Q: The target is an HMG box family protein from Parabasalia, with the sequence: MNLAIYKAKKFLQKLMSKNLKPVLKALKLEKPKASCSAFVFFAKDMRKKLQDENPENTFKDVSTKLGEMWKSLPEEDREYYEELSKIDKSRFKEEKRIYRQVLYQKLSKALQDGTIQPSQIDKSILPVPKQPRPPFMFYARHVRPMLKMHCEGEKAQAALGKPLSVMWNSLNNQQRIPFNIMSQEDVQRAREDRLQEQEIKAMLGQ

The starting minibinder is: DEDEDEEEIEEILDLLDDYEDNDNKEALMEAMEIYYAFSHTIDPDNEDFQIVGELMKKYFDKFDEEE

Structure prediction before any mutation:
Amino acid sequence: MNLAIYKAKKFLQKLMSKNLKPVLKALKLEKPKASCSAFVFFAKDMRKKLQDENPENTFKDVSTKLGEMWKSLPEEDREYYEELSKIDKSRFKEEKRIYRQVLYQKLSKALQDGTIQPSQIDKSILPVPKQPRPPFMFYARHVRPMLKMHCEGEKAQAALGKPLSVMWNSLNNQQRIPFNIMSQEDVQRAREDRLQEQEIKAMLGQ
Amino acid sequence: DEDEDEEEIEEILDLLDDYEDNDNKEALMEAMEIYYAFSHTIDPDNEDFQIVGELMKKYFDKFDEEE
């Protein structure tokens, strides 16, 4: 199943699953605001101008024009909005991480004290713990920015996997130690996340 | 590009989730904006986008009322 199709079906299932809002209100918890894409930042700057220039245009007409303008935008101008989006995606990613931790803590307490009943929660809305990452992934994250500075274009960036693998395999054991430690720490993180998930699933009756 | 289409669809879904969970009307507007900006440049036979289009039908009237 395509990932986007799976996510769209899961979203529809969540809409039909009752009471997510009441559960979040009972926990005094809000989901983080979604991140803005580079295009959305561009649209925020330009929408009013386009509407004023052509008042007869519908929202759909203006949005279509914004998409066309975005695709023809010079790379220099596009980079400005891409940087805004990168910062906001980092904010959103961190806020989602915190939200997941707080959700499990508050949900566990609320299930134990009866504030929330298991029947109010569809297990499908629970966050899925991330798998532990191997040392190579931490190495690649560390080195990839430097390789991107020496690469031009999408073809070169998409091909970084093999050079990164060759460089990793050429490291001696001492050079691998920092990344092995990062991986060991991530294994412990993953174990803790799985224990939290198992505890909640047990309270929900699996 | 397949990966680019998936990112746009995922963003739309995240925005609709924000709207439904937080009553964030700006997020609904942004989801509609992305949908219209990219809908006519995507292969009309793209199954993921057809599913998103059916989902967006739930929101057309609601967006018009708030506009």
């Amino acid at each position: 199943m395509n990932l986007a199709i799976y996510k769209a079906k899961k979203f529809l299932q969540k809409l039909m699953s009752k009471n997510l809002k009441p559960v979040l209100k009972a926990l005094k918890l809000e989901k983080p605001k979604a991140s803005c894409s580079a295009f959305v930042f561009f649209a925020k700057d330009m929408r009013k101008k386009l509407q004023d220039e052509n008042p007869e245009n519908t929202f759909k007409d203006v949005s279509t024009k914004l998409g066309e303008m975005w695709k023809s935008l010079p790379e220099e101008d596009r980079e400005y909005y891409e940087e805004l989006s990168k910062i906001d995606k980092s904010r959103f990613k961190e806020e989602k991480r915190i939200y997941r931790q707080v959700l499990y803590q508050k949900l566990s307490k609320a299930l134990q004290d009866g504030t929330i009943q298991p029947s109010q929660i569809d297990k499908s809305i629970l966050p899925v713990p991330k798998q532990p990452r191997p040392p190579f992934m931490f190495y690649a994250r560390h080195v990839r920015p430097m390789l991107k500075m020496h690469c031009e274009g999408e073809k070169a960036q998409a091909a970084l996997g093999k050079p990164l693998s060759v460089m990793w395999n050429s490291l001696n054991n001492q050079q691998r130690i920092p990344f092995n430690i990062m991986s060991q720490e991530d294994v412990q993180r993953a174990r803790e996340d799985r224990l939290q998930e198992q505890e909640i699933k047990a309270m929900l009756g699996q | 590009d397949e990966d680019e289409d998936e990112e746009e669809i995922e963003e739309i879904l995240d925005l609709l989730d924000d709207y439904e969970d937080n009553d964030n009307k700006e997020a609904l507007m942004e989801a509609m904006e992305i949908y219209y900006a990219f809908s006519h440049t995507i292969d009309p036979d793209n199954e993921d986008f057809q599913i998103v289009g059916e989902l967006m039908k739930k929101y057309f009237d609601k967006f018009d009322e708030e506009e």

A: All the structures and binding effects discussed here come from computation, not from measurement.

Q: What do L13R, Y36K and I51V do to the binder?

A: Predicted affinity falls sharply, and the mutant has no reliable placement on the target. In the starting design, L13 rests against target K7, A8 and F11, Y36 against F59 and K60, and I51 against I5. Positive charges beside those lysines are a plausible problem, though no substitution is tested alone.

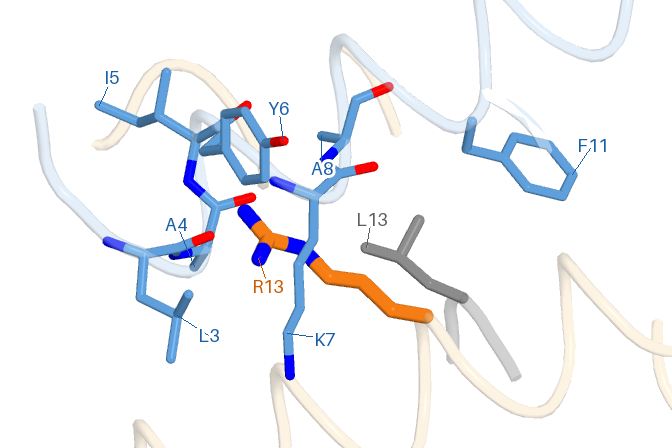
L13R, overlaid on the earlier pose near target K7, A8 and F11, with the old side chain gray, the new one orange and target residues blue. Each close-up shows one of several predicted models, with close polar atoms joined by dashes; a bond that most other predictions lack is treated as absent in the text.

Q: What about H40L, T41W and D48I?

A: The modelled interaction is about unchanged, so the starting sequence remains the working design. L40 keeps the contact with target T64. W41 trades a hydrogen bond to target K71 for packing against both E68 and K71, while I48 loses the hydrogen bond to N2 but still touches N2, A4 and I5. Gains and losses may cancel.

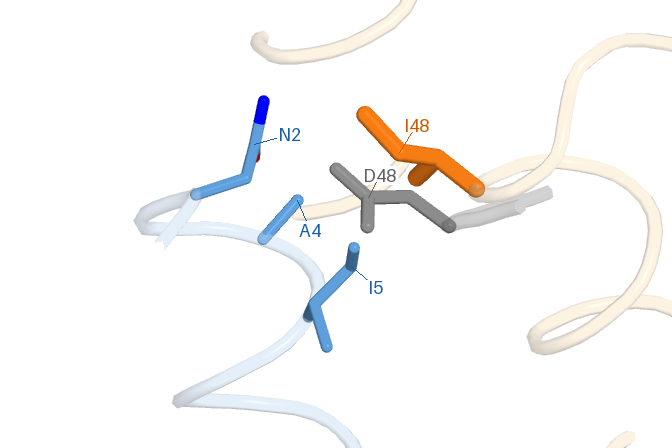
D48I beside target N2, A4 and I5.

Q: And L16M, E20D, E33Q and A37L together?

A: This mutant scores far below the working design, and its binding position is uncertain. E33Q removes the charge that pairs with target R47, and A37L may crowd target F39. The other substitutions disturb residues touching target F11, L15 and K21, so the cause could lie in several places.

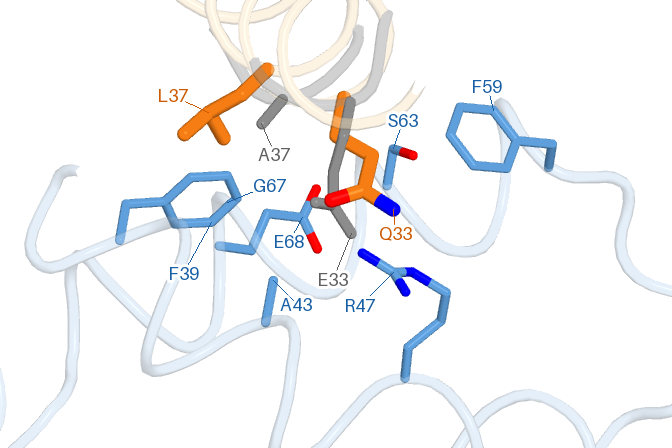
E33Q and A37L, overlaid on the earlier pose near target F39, R47 and F59.

Q: How does I34V fare alone?

A: It is predicted to be harmless, with no real gain, and is not kept. On the binder's second helix, I34 touches target F39 and V40; the smaller valine reaches only F39. That contact with V40 appears dispensable.

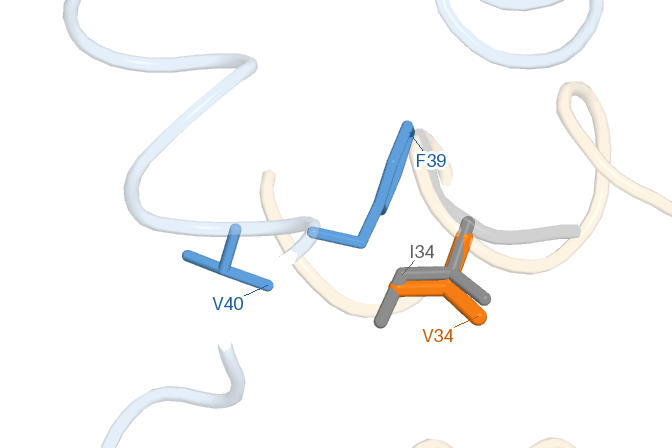
I34V near target F39 and V40, with the old binder overlaid on the new pose.

Q: What happens with D21E, E33D, I34S and E47A?

A: The modelled interaction gets much weaker, leaving no trustworthy complex to inspect. Binder D21 and E33 form salt bridges, with target K14 and K31 and with R47 respectively, and changing their lengths may spoil the geometry. Serine at 34 also gives up the hydrophobic character that valine preserves. E47 has no consistent contact to lose.

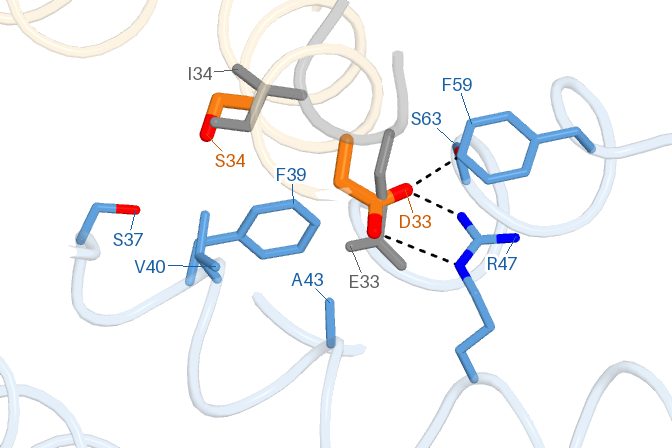
E33D and I34S near target F39, V40 and R47.

Q: What is the effect of E8Y?

A: The predicted effect is positive, and this becomes the working design. E8, on the first helix, makes no lasting target contact, and the tyrosine only grazes target K71. Elsewhere, binder F38 gains target G67, H40 loses T64, and E4 no longer sits near the like charge of E154. The benefit may be indirect, since the tyrosine's own contact explains little.

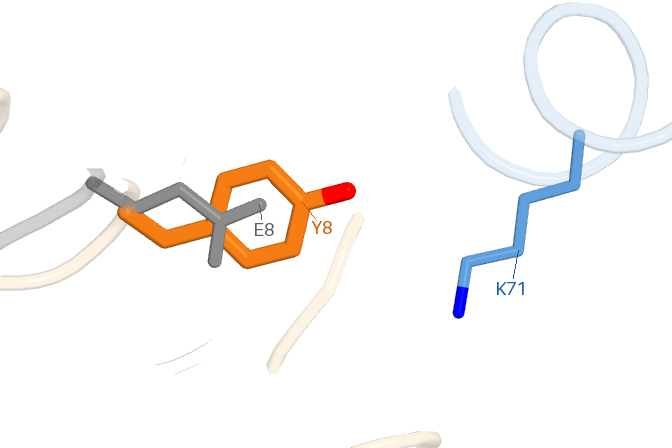
E8Y beside target K71.

Q: How does that design respond to L15F, D48V and E54A?

A: Predicted affinity rises, and all three carry forward. Binder L15 only brushes target A34, whereas the larger phenylalanine lies against A34, C36 and V40. V48 touches target A4 and I5 instead of N2 and A4, while position 54 stays clear of the target. Better hydrophobic packing is a reasonable explanation, but the credit cannot be divided.

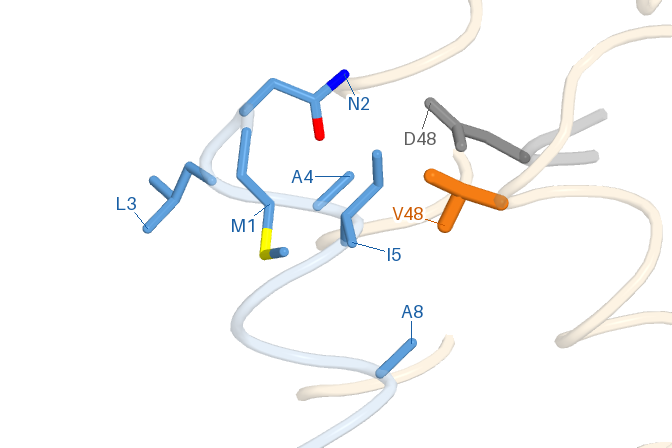
D48V near target N2, A4 and I5.

Q: What does L55I do?

A: The mutant scores level with the working design, which stays as it is. On the third helix, either side chain meets target F11 and L12, so moving the branch point seems to matter little.

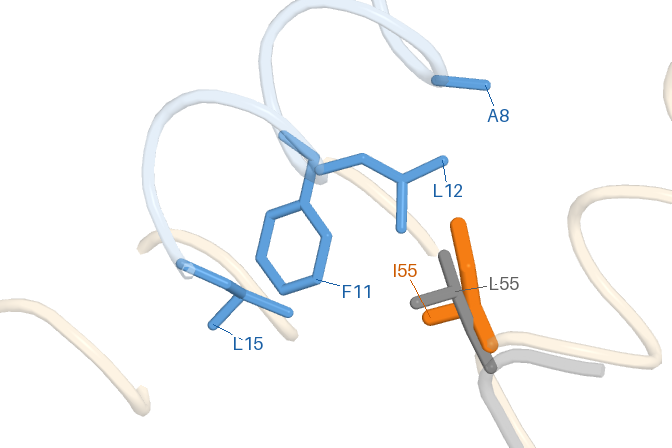
L55I beside target F11 and L12.

Q: And E10A, L16W and Y36F?

A: The modelled interaction gets stronger, making this the working design. A10 gives up a hydrogen bond to the backbone of target A4 and most of its packing. W16 touches target F11, as leucine does. F36 keeps target F59 and K60 and loses S63, while its backbone gains a hydrogen bond to T64. These contacts do not clearly account for the improvement.

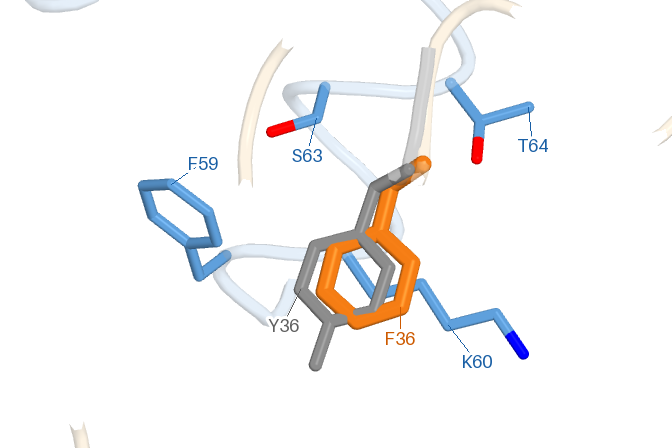
Y36F near target F59, K60, S63 and T64.

Q: What comes of E6A, E11F and E30R?

A: They are predicted to be very harmful, and the binder finds no convincing position. E6 has only glancing contacts, but E11 hydrogen bonds to both the side chain and backbone of target S37, which a phenylalanine side chain cannot do. E30R turns the salt-bridge partner of target K44 into a like charge. Either change could be costly.

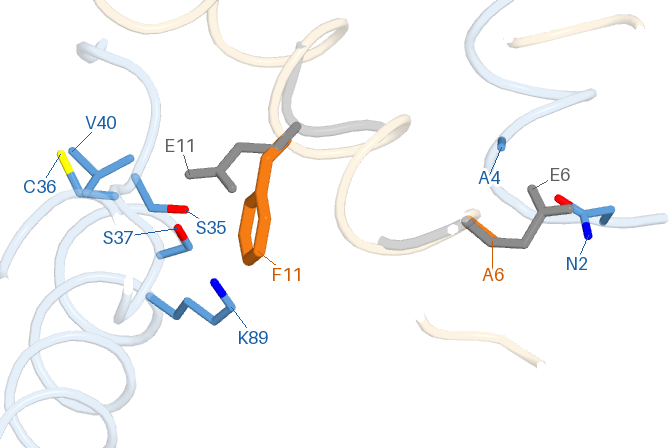
E11F and E6A, overlaid on the earlier pose near target S37, N2 and A4.

Q: How about D18E, F38W and K58M?

A: The predicted effect is strongly negative, with no dependable bound structure. Binder F38 nestles among target F39, G67, W70 and K71, where tryptophan may be too large. Lengthening D18 could upset its hydrogen bond to the backbone of target A34. K58 scarcely reaches target L15, making it a less obvious suspect.

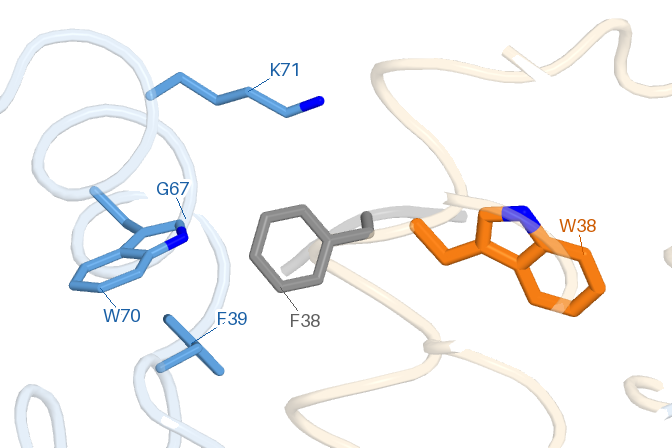
F38W, overlaid on the earlier pose among target F39, G67, W70 and K71.

Q: What do E11D, D18W, E30D and M32A give?

A: Predicted affinity falls a long way. The shorter D11 loses both hydrogen bonds to target S37, and W18 lies along target K31, P32 and K33 without the bond to A34. D30 still pairs with target K44 but leaves V40, and A32 still touches F59. Binder D17 and Y59 also lose target F11. The missing hydrogen bonds plausibly contribute.

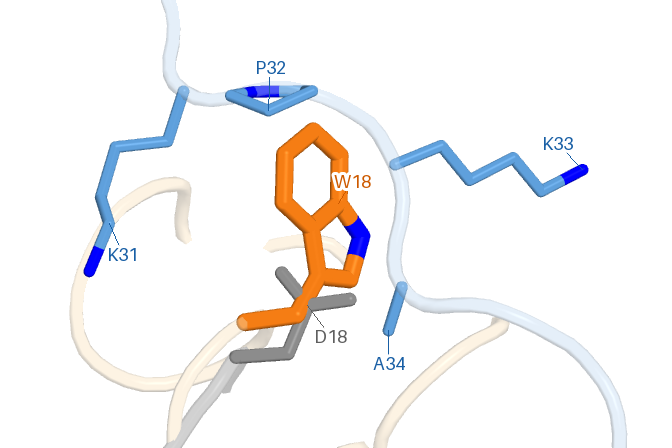
D18W beside target K31, P32, K33 and A34.

Q: And E6D, M32A and F63W?

A: This combination scores far below the working design. D6 gains a hydrogen bond to target N2, but W63 loses the contact with target F59, which the small A32 still touches. Binder D17 and Y59 again come away from target F11. Both mutants containing M32A share that loss, which casts suspicion on it without isolating it.

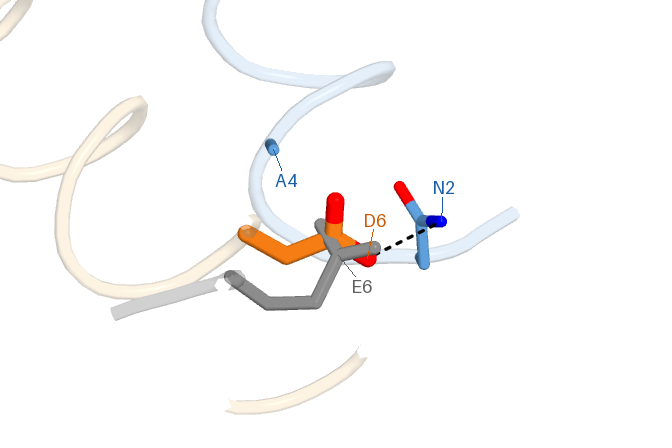
E6D near target N2 and A4.

Q: What about E30F, I34F and L55I?

A: The modelled interaction gets far weaker, and how the mutant would sit is unclear. L55I is neutral alone in an earlier design, which points toward the phenylalanines. One removes the acid that pairs with target K44, and the other may crowd target F39 and V40.

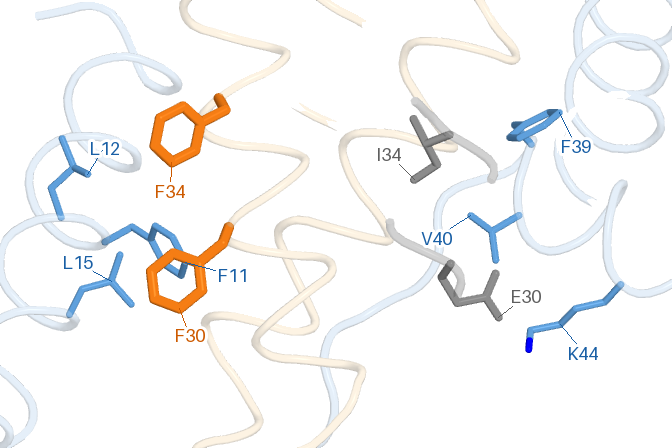
E30F and I34F, overlaid on the earlier pose near target F39, V40 and K44.

Q: What is the result of W16L, D17L, M32L and E67Q?

A: They are predicted to be helpful, and all are kept. L17 gives up a salt bridge with target K14 but packs against K10, F11 and K14, probably using the lysines' hydrocarbon stems. Binder D21 still pairs with K14. L16, restored to its starting identity, keeps target F11, L32 keeps F59, and position 67 stays off the interface. The wider packing at 17 may help, though it is not tested separately.

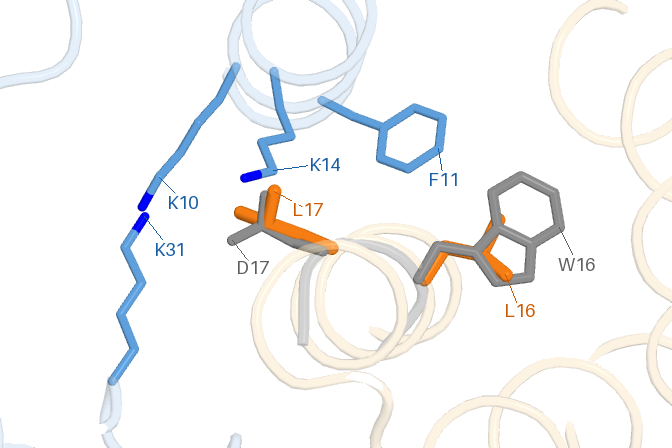
D17L and W16L near target K10, F11 and K14.

Q: Which design is best overall?

A: That last mutant, which scores far above the start in predicted binding and has a confidently modelled interface. It carries E8Y, E10A, L15F, D17L, M32L, Y36F, D48V, E54A and E67Q, and its sequence is: DEDEDEEYIAEILDFLLDYEDNDNKEALMEALEIYFAFSHTIDPDNEVFQIVGALMKKYFDKFDEEQ

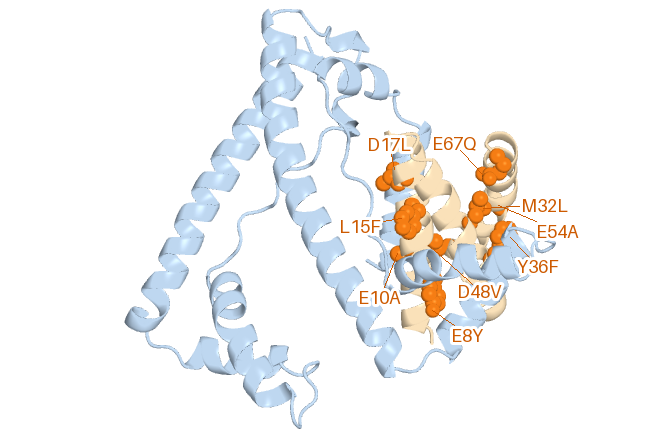
The whole final complex, with the target pale blue, the binder pale orange and side chains that differ from the start as orange spheres.

Q: What does this target want from a binder?

A: The predictions favor hydrophobic cover for three target phenylalanines. Binder L13, L16, L17, L55 and Y59 gather around target F11; I34, A37 and F38 meet target F39; and M29, L32, F36 and F63 meet target F59. Binder F15 adds packing on target A34, C36 and V40, and V48 on A4 and I5. Valine at 34 and isoleucine at 55 are tolerated.

Around those patches, they favor keeping acids with the right reach: binder E11 for target S37, D18 for the A34 backbone, D21 for K14 and K31, E30 for K44, and E33 for R47.

They argue against placing positive charges beside target lysines, resizing or replacing those acids, enlarging positions 34, 37, 38 or 63, and shrinking 32 to alanine. Those warnings all come from combined substitutions, so each is an inference about its position.